Mutations in a nanobody directed at a lysozyme inhibitor

The target, a lysozyme inhibitor from Aliiroseovarius sp.: MRIRFTAFAAACLTLAALPASADGVFSCTDRNQSLHFVFYGDGNQGGHMYMNNLQVAVLDTYRVNSISVRARVAGNTAPTEFVFNSSRQMVYVELGDTSTELCAASVRID

The starting nanobody, numbered sequentially along the chain rather than by an antibody scheme: DVQLQESGGGLVQAGGSLRLSCAASGSILNFFWIGWWRQAPGKEREFVARIIVSVLTDLADSVKGRFTISIDSAENTLALQMNRLKPEDTAVYYCFAYLAGDYWGQGTQVTVSS

Backbone model:
């Protein structure tokens, strides 16, 4: 039997409105806007982005390695890619050939 | 439902400036991205500039150093300041927003005469 984690995170994390079936959640901790990224299937079965409790994008996701998941807006070919690094607890945005720190994040995997 | 309305287009001499504005029906700060695309006669629509998650700017190489994109949160508008305009900037400029789907304005004509 596979163990599925519920979205119970202790303490100061705000996981309200997040899907119970999410396998990973990155929640920005250093922005004024509420910003959450969720992904499924160990980062290989898509995800969602939430701003201010509104689902603002559907994501295509893929796991690069044990630390990193990459995502882009589903069905959109714009060269904007999000990188979720669990070891550094950071979300990065790649715009063409530049990479920028978007936010530090509280991370729940599994 | 998001509605986008452009304004500020017109006829300008080469070397001149124009400022385009895009008014949005929902809070502009909630868009995943919002920006400008343009289409010249006989050409495909091309990216000009956008703001991603209300803070990150991305500009096409052809307009870097000449165009500036900004949000006026008090007016709930997106602006494109276009300086040192060239005849090749002549196009219909479309406001574009992404919020769980694509939204396009109707476009505003910019004509740069030499």
């Amino acid at each position: 039997m596979r163990i599925r984690f519920t979205a119970f995170a202790a303490a100061c994390l705000t996981l309200a409105a997040l899907p119970a079936s999410a396998d990973g959640v990155f929640s920005c901790t250093d922005r004024n806007q509420s910003l959450h990224f969720v992904f499924y299937g160990d980062g290989n079965q898509g995800g969602h982005m939430y701003m201010n409790n509104l689902q603002v994008a559907v994501l295509d996701t893929y796991r690069v390695n044990s630390i990193s998941v990459r995502a882009r807006v589903a069905g959109n070919t714009a060269p904007t890619e999000f990188v979720f690094n669990s070891s550094r607890q950071m979300v990065y945005v790649e715009l063409g050939d530049t990479s920028t720190e978007l936010c530090a994040a509280s991370v729940r995997i599994d | 439902d998001v509605q986008l309305q452009e304004s500020g287009g017109g006829l300008v001499q080469a070397g001149g400036s124009l400022r385009l504005s895009c008014a949005a029906s929902g809070s502009i700060l909630n868009f995943f991205w919002i920006g400008w695309w343009r289409q010249a006669p006989g050409k495909e629509r091309e990216f000009v500039a956008r703001i991603i998650v209300s803070v990150l700017t991305d500009l096409a190489d052809s307009v870097k150093g000449r165009f500036t994109i900004s949000i006026d949160s008090a007016e709930n508008t997106l602006a494109l300041q276009m300086n040192r305009l060239k005849p090749e900037d002549t196009a219909v400029y479309y406001c574009f927003a992404y919020l769980a789907g694509d939204y396009w304005g109707q476009g505003t004509q910019v004509t740069v005469s030499s």

All structures and effects described here were computed, and none has been confirmed by experiment.

Round 1. R50F was likely to be strongly detrimental to binding, relative to the starting design, which served as the first reference. R50, in the nanobody's CDR2, had formed a hydrogen bond with target T80. Phenylalanine replaced a long, flexible, charged side chain with a rigid ring unable to make that bond. The variant could not be placed reliably on the target, so a role for the lost bond could only be inferred. R50 was retained.

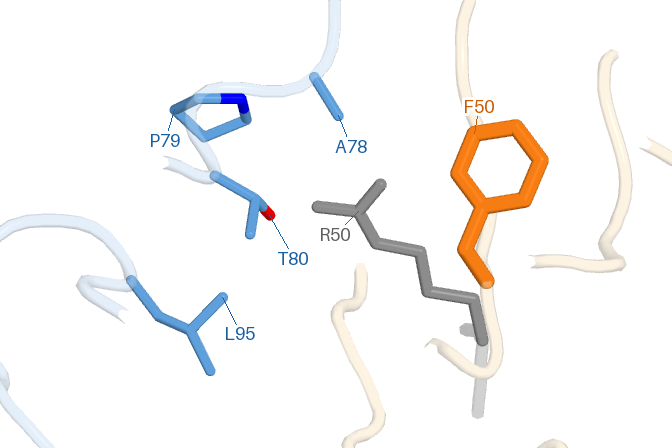
R50F near target A78, P79, T80 and L95, with the old side chain in gray, the new one in orange and target residues in blue. In every panel, a dashed line is a polar contact in that particular model; only those that persist from model to model count as bonds in the text.

Round 2. The R50Q variant was assessed, and the predicted verdict was detrimental, though less severely so. Glutamine can donate hydrogen bonds, but it is shorter than arginine and uncharged, and again no dependable model of the complex emerged. Polarity alone seemed insufficient: the contact with target T80 may have required arginine's reach or its charged group. The reference was unchanged.

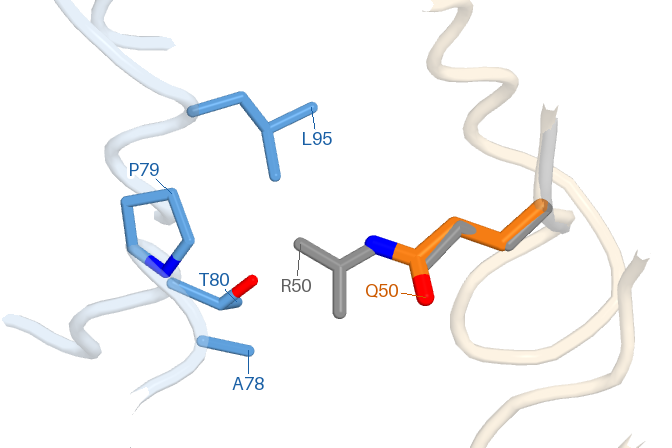
R50Q, laid onto the earlier design's pose, near target A78, P79, T80 and L95.

Round 3. For the V55R variant, the predicted strength of binding grew greatly. V55, in CDR2, had only grazed target R31. The arginine formed a salt bridge with target D30, hydrogen-bonded to target Q33 and lay against target L35 and L102. Nearby, the backbone of binder V53 switched its hydrogen bond from target R31 to Q33, and that residue also gained contact with L35 and L102. Binder L29 lost its backbone bond to Q33, and binder W33 lost touch with target V73. Arginine probably suited this site because its charged tip could pair with an acid while its aliphatic stem covered nonpolar surface. The variant became the reference.

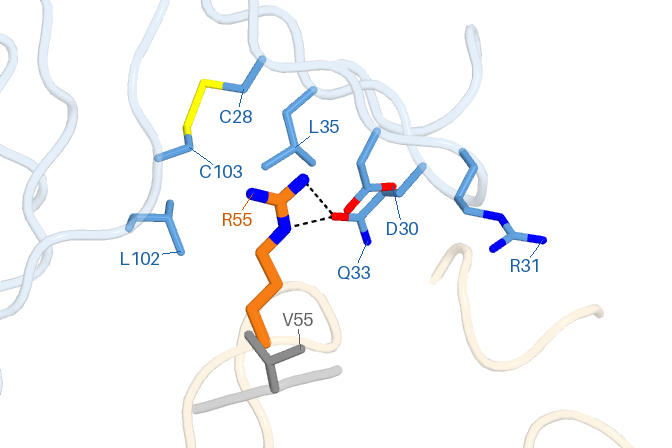
V55R with target D30, R31, Q33, L35 and L102.

Round 4. A100V was likely to be neutral for binding, relative to the reference. A100, in CDR3, was joined to target V56 by a hydrogen bond between the two backbones. Valine preserved this bond and added packing against V56. The backbone bond, which either residue could supply, apparently mattered more than a small addition of nonpolar surface. The mutation was not carried forward.

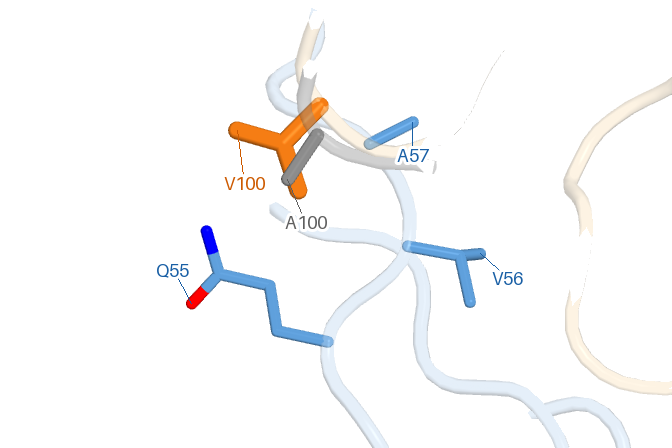
A100V beside target Q55, V56 and A57.

Round 5. Evaluation of N30I returned a strongly detrimental prediction. N30, in CDR1, had hydrogen-bonded to N52 in a target loop and rested against target L54. Isoleucine is similar in size, but it lacks the amide and branches close to the backbone. The variant had no trustworthy bound position. The polar contact may have helped to locate CDR1, although a change in the loop's shape could not be excluded. N30 stayed.

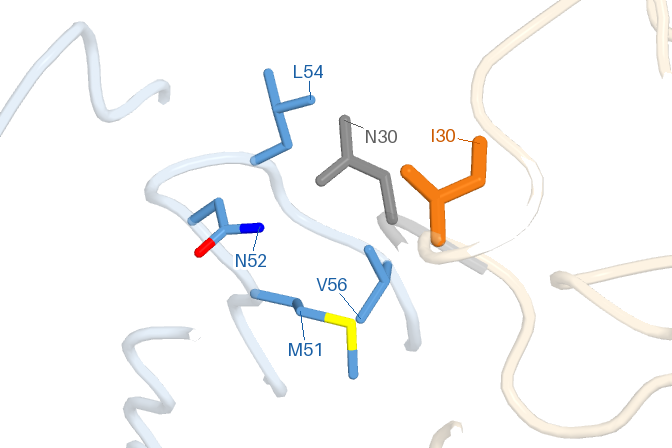
N30I near target M51, N52, L54 and V56.

Round 6. For the F32L variant, the modelled strength of binding increased. The ring of F32, in CDR1, had touched target M49, V56, A57, V73 and F82, whereas leucine touched only M49. Binder W33 regained its contact with target V73, and binder V53 lost its own with M49. The improvement therefore came with less packing at the mutated position. One interpretation was that the ring had been slightly too large for this hydrophobic patch, and that leucine let the surrounding residues settle. F32L joined V55R in the reference.

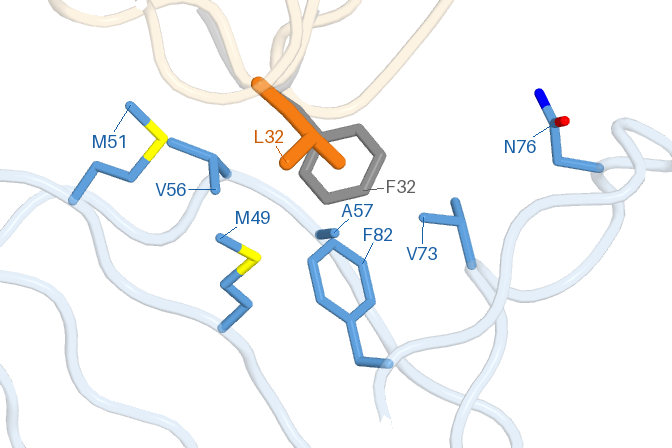
F32L with target M49, V56, A57, V73 and F82.

Round 7. L32W/S54Q was expected to be strongly detrimental to binding, compared with the reference. Tryptophan at binder position 32 reached beyond target M49 to V73, T80 and F82. In CDR2, S54 had scarcely met target Q33, while the longer glutamine packed against Q33 and M51. Binder I52 gained contact with target F82, but binder W33 lost target V73 and N76, and binder R55 lost its hydrogen bond to Q33. Each larger side chain appeared to take over surface used by a neighbour, though this round could not apportion the damage. Neither mutation was kept.

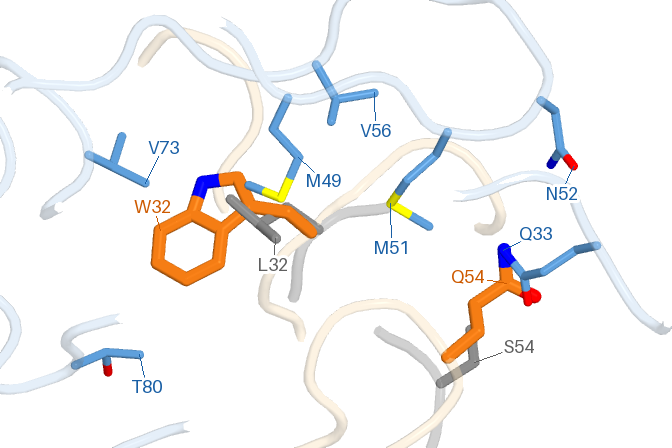
L32W/S54Q with target Q33, M49, M51, V73 and T80.

Round 8. The computed verdict on V53L was detrimental. V53, in CDR2, had packed against target M51 and L102 and made a backbone hydrogen bond to target Q33. Leucine kept only the L102 contact. Binder R55 also lost its bond to Q33 and came close to target R31, a like charge, while binder L56 came away from L102. A new hydrogen bond from binder R50 to the backbone of target P79 did not compensate. The compact valine seemed to fit a space where a longer side chain disturbed the loop, and it was retained.

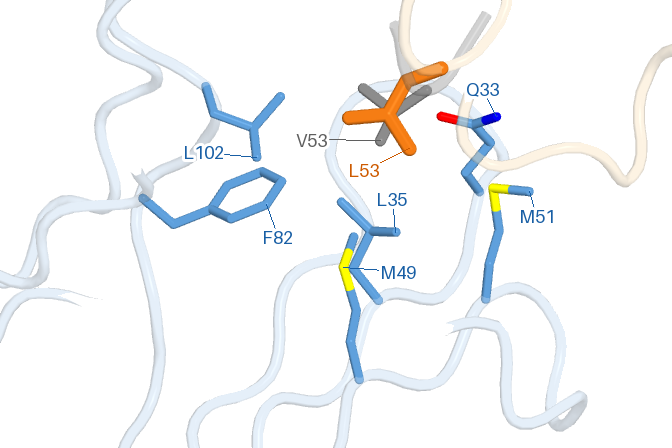
V53L with target Q33, L35, M49, M51 and L102.

Round 9. For the Y98Q variant, the predicted strength of binding shrank. Y98, in CDR3, had lain against target A57 and V73. Glutamine instead touched and hydrogen-bonded to target N76. Binder L32 gained contact with target V73 and F82, and binder W37 with target A78, but binder W33 lost V73 and N76, and binder I52 lost target L95. A hydrogen bond to a loop was apparently a poor exchange for an aromatic ring covering nonpolar residues. The reference kept Y98.

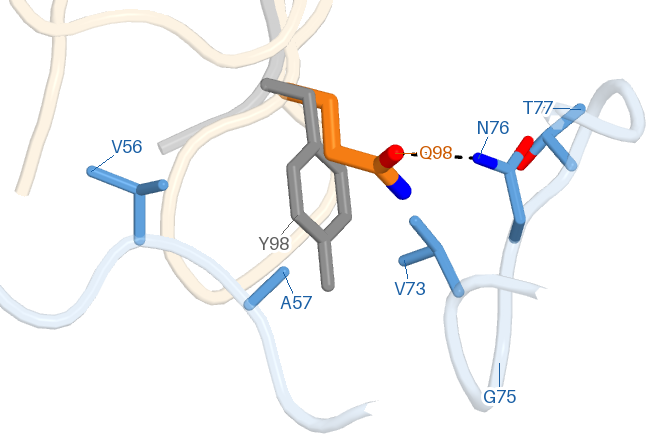
Y98Q with target A57, V73 and N76.

Round 10. Y98P was likely to be strongly detrimental to binding, relative to the reference. Proline gave up the packing on target A57 and V73 and only brushed target N76. Binder L32 gained V73 as binder W33 lost it. Further along CDR3, L99 lost its packing on target V56, and A100 lost its backbone hydrogen bond to the same residue. Besides removing the aromatic ring, proline probably constrained the loop in a shape that paired poorly with the target strand, which would explain why it fared worse than glutamine. It was discarded.

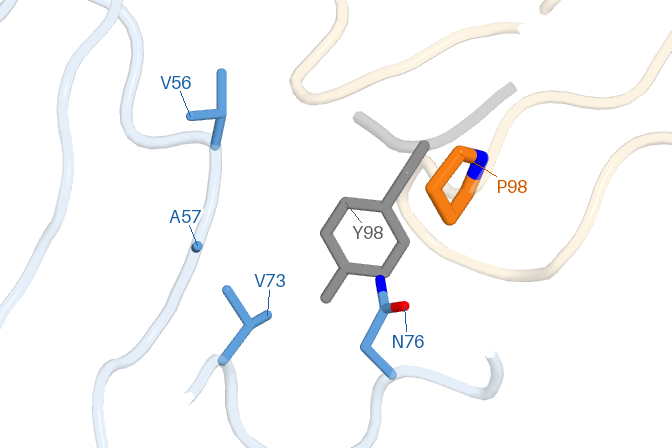
Y98P with target V56, A57, V73 and N76.

Round 11. L32I was assessed next and was predicted to be detrimental. Isoleucine kept leucine's contact with target M49 and added V56 and V73, and binder Y98 gained contact with target N76. However, the backbone hydrogen bond between binder A100 and target V56 disappeared. Since the two side chains are isomers, shape was the likely cause: branching nearer the backbone may have pressed on V56 and disturbed its pairing with CDR3. L32 remained.

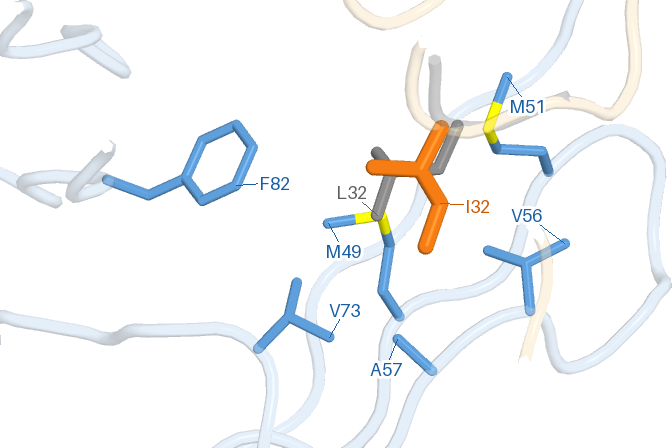
L32I with target M49, V56 and V73.

Round 12. For the L99R variant, the modelled strength of binding persisted. L99, in CDR3, had packed against target L54 and V56. Arginine kept only the V56 contact and formed no salt bridge. Its aliphatic stem could presumably stand in for leucine, but its charge found no partner like the one available to binder R55. The mutation was not adopted.

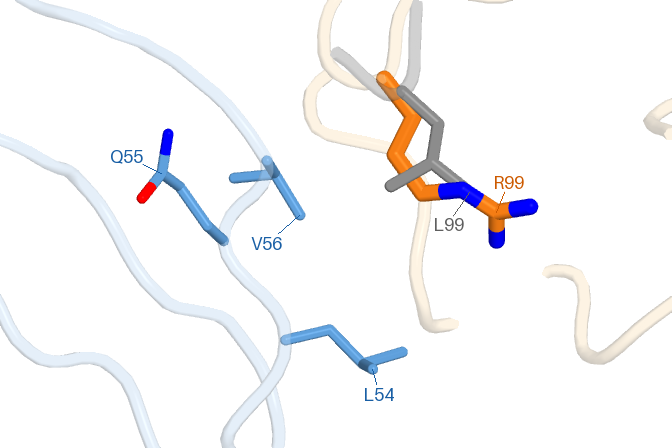
L99R beside target L54, Q55 and V56.

Round 13. L56I/A100E was likely to be beneficial for binding, relative to the reference. In CDR2, isoleucine retained leucine's contacts with target V93 and L102 and added target T100. In CDR3, glutamate preserved the backbone bond to target V56, hydrogen-bonded to target Q55 and packed along Q55, V56 and A57. Binder V53 lost its backbone bond to target Q33. Both mutations extended the contact with target strands, so either or both could have produced the gain. Both entered the reference.

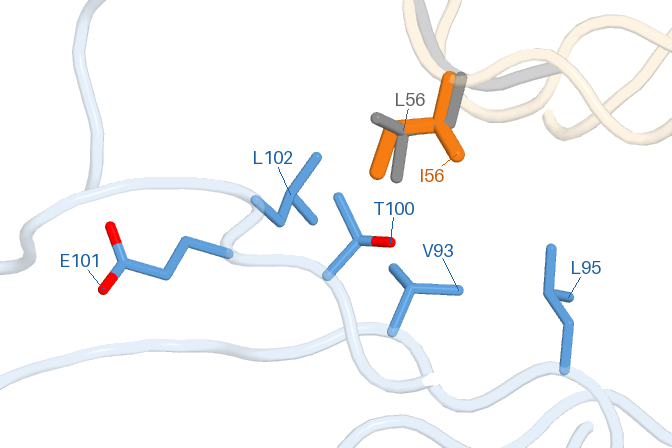
L56I with target V93, L95, T100 and L102.

Round 14. The predicted verdict on D58E/E100V was detrimental. At binder position 58, in CDR2, glutamate touched target L95 just as aspartate had. Valine at binder position 100 kept the backbone bond and packing with target V56, but lost the hydrogen bond to Q55 and the packing on Q55 and A57. Reduced coverage of this strand was a plausible cause, although a cost from the longer acid at 58 could not be ruled out. Neither mutation was retained.

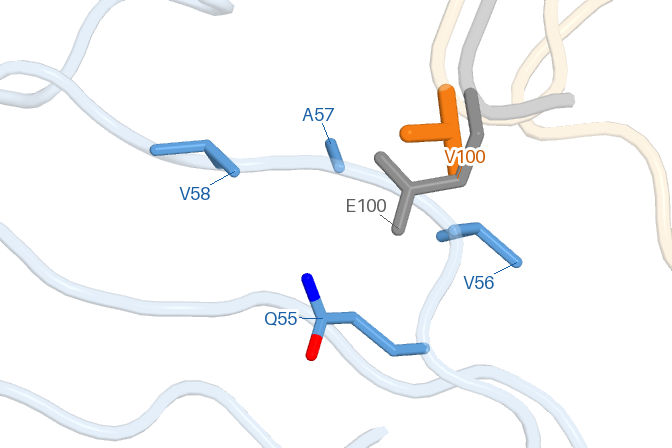
E100V beside target Q55, V56, A57 and V58.

Round 15. For the E100L variant, the computed strength of binding held about level. Leucine could not hydrogen-bond to target Q55 through its side chain, yet it maintained the packing on Q55, V56 and A57 and the backbone bond to V56. Elsewhere, binder V53 lost contact with target L35. The result suggested that glutamate's charge and side-chain hydrogen bond were dispensable, and that any benefit at this position came from reaching along the strand. E100 stayed in the reference.

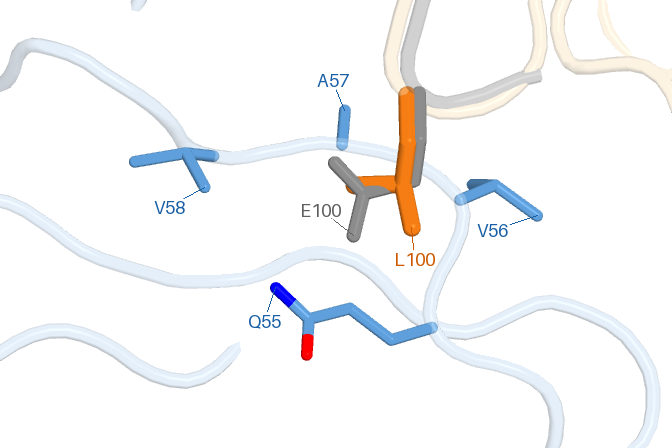
E100L beside target Q55, V56, A57 and V58.

Round 16. L32W was expected to be strongly detrimental to binding, compared with the reference. Binder L32 at this stage touched target M49 and V56. Tryptophan kept M49, left V56 and spread over V73, N76, T80 and F82, while the adjacent binder W33 lost V73, N76 and T80. Tryptophan was thus unfavourable even without the S54Q of round 7. Together with the phenylalanine result, this suggested that the site accommodated large rings poorly. L32 was kept.

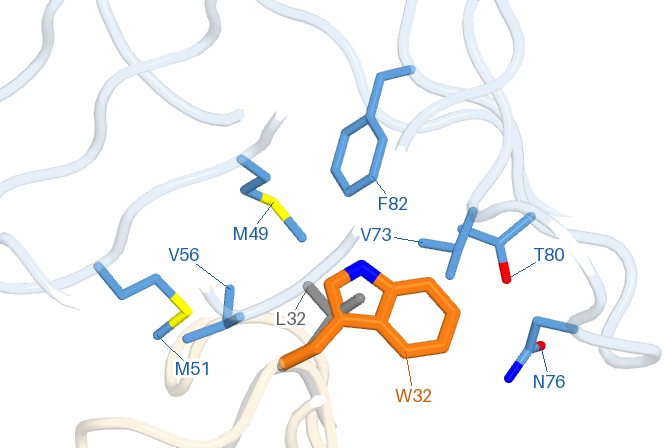
L32W with target M49, V56, V73, N76, T80 and F82.

Round 17. W33S was evaluated, and the predicted effect was inconsequential. W33, in CDR1, had covered target V73, N76, A78 and T80, whereas serine made no consistent contact. Binder W37 gained packing on target T77 and A78, and binder R50 hydrogen-bonded to the A78 backbone, while binder I52 lost target L95 and binder V53 lost target L35. The new contacts may have offset the missing ring. This tolerance also indicated that displacement of W33 was unlikely, by itself, to explain the earlier setbacks. The mutation was not carried forward.

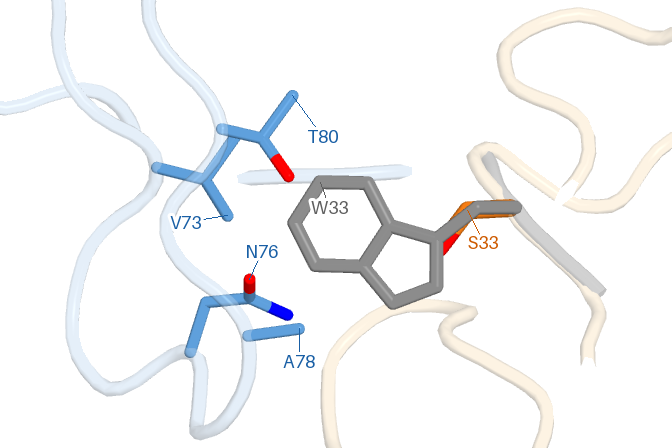
W33S with target V73, N76, A78 and T80.

The best design was the reference established in round 13, F32L/V55R/L56I/A100E. It had a confidently modelled interface and was predicted to bind far better than the starting nanobody.

Its sequence: DVQLQESGGGLVQAGGSLRLSCAASGSILNFLWIGWWRQAPGKEREFVARIIVSRITDLADSVKGRFTISIDSAENTLALQMNRLKPEDTAVYYCFAYLEGDYWGQGTQVTVSS

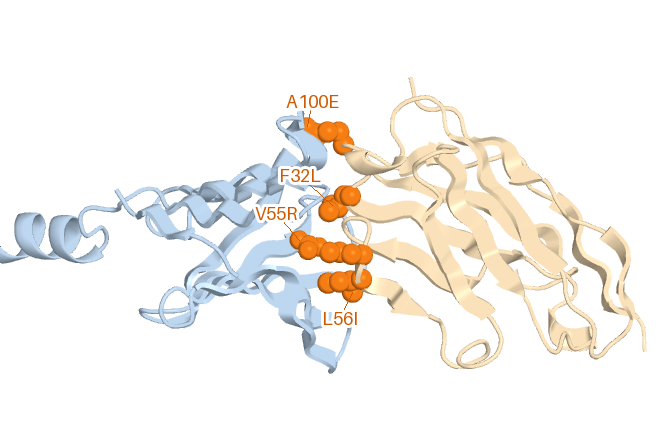
The final complex, with the target in pale blue, the nanobody in pale orange and the side chains that differ from the start as orange spheres.

The predictions favoured a binder that combined a few well-placed polar contacts with closely fitted hydrophobic packing. The polar positions were binder R55, paired with target D30 and responsible for the largest predicted gain; R50, bonded to target T80; and N30, bonded to target N52. For packing, they favoured leucine at binder position 32 against target M49 and V56, a compact valine at 53 against target L35, M49, M51 and L102, tyrosine at 98 over target V73, and an aliphatic residue at 56 against target V93 and L102. CDR3 fared best with its backbone bond from position 100 to target V56 intact, and glutamate and leucine served about equally there. Binder positions 33 and 99 tolerated the substitutions tried. The predictions disfavoured aromatic rings or isoleucine at 32, leucine at 53, glutamine and especially proline at 98, and every replacement tested for R50 and N30. Additional contacts were not a benefit in themselves, particularly when a side chain gained them at the expense of its neighbours.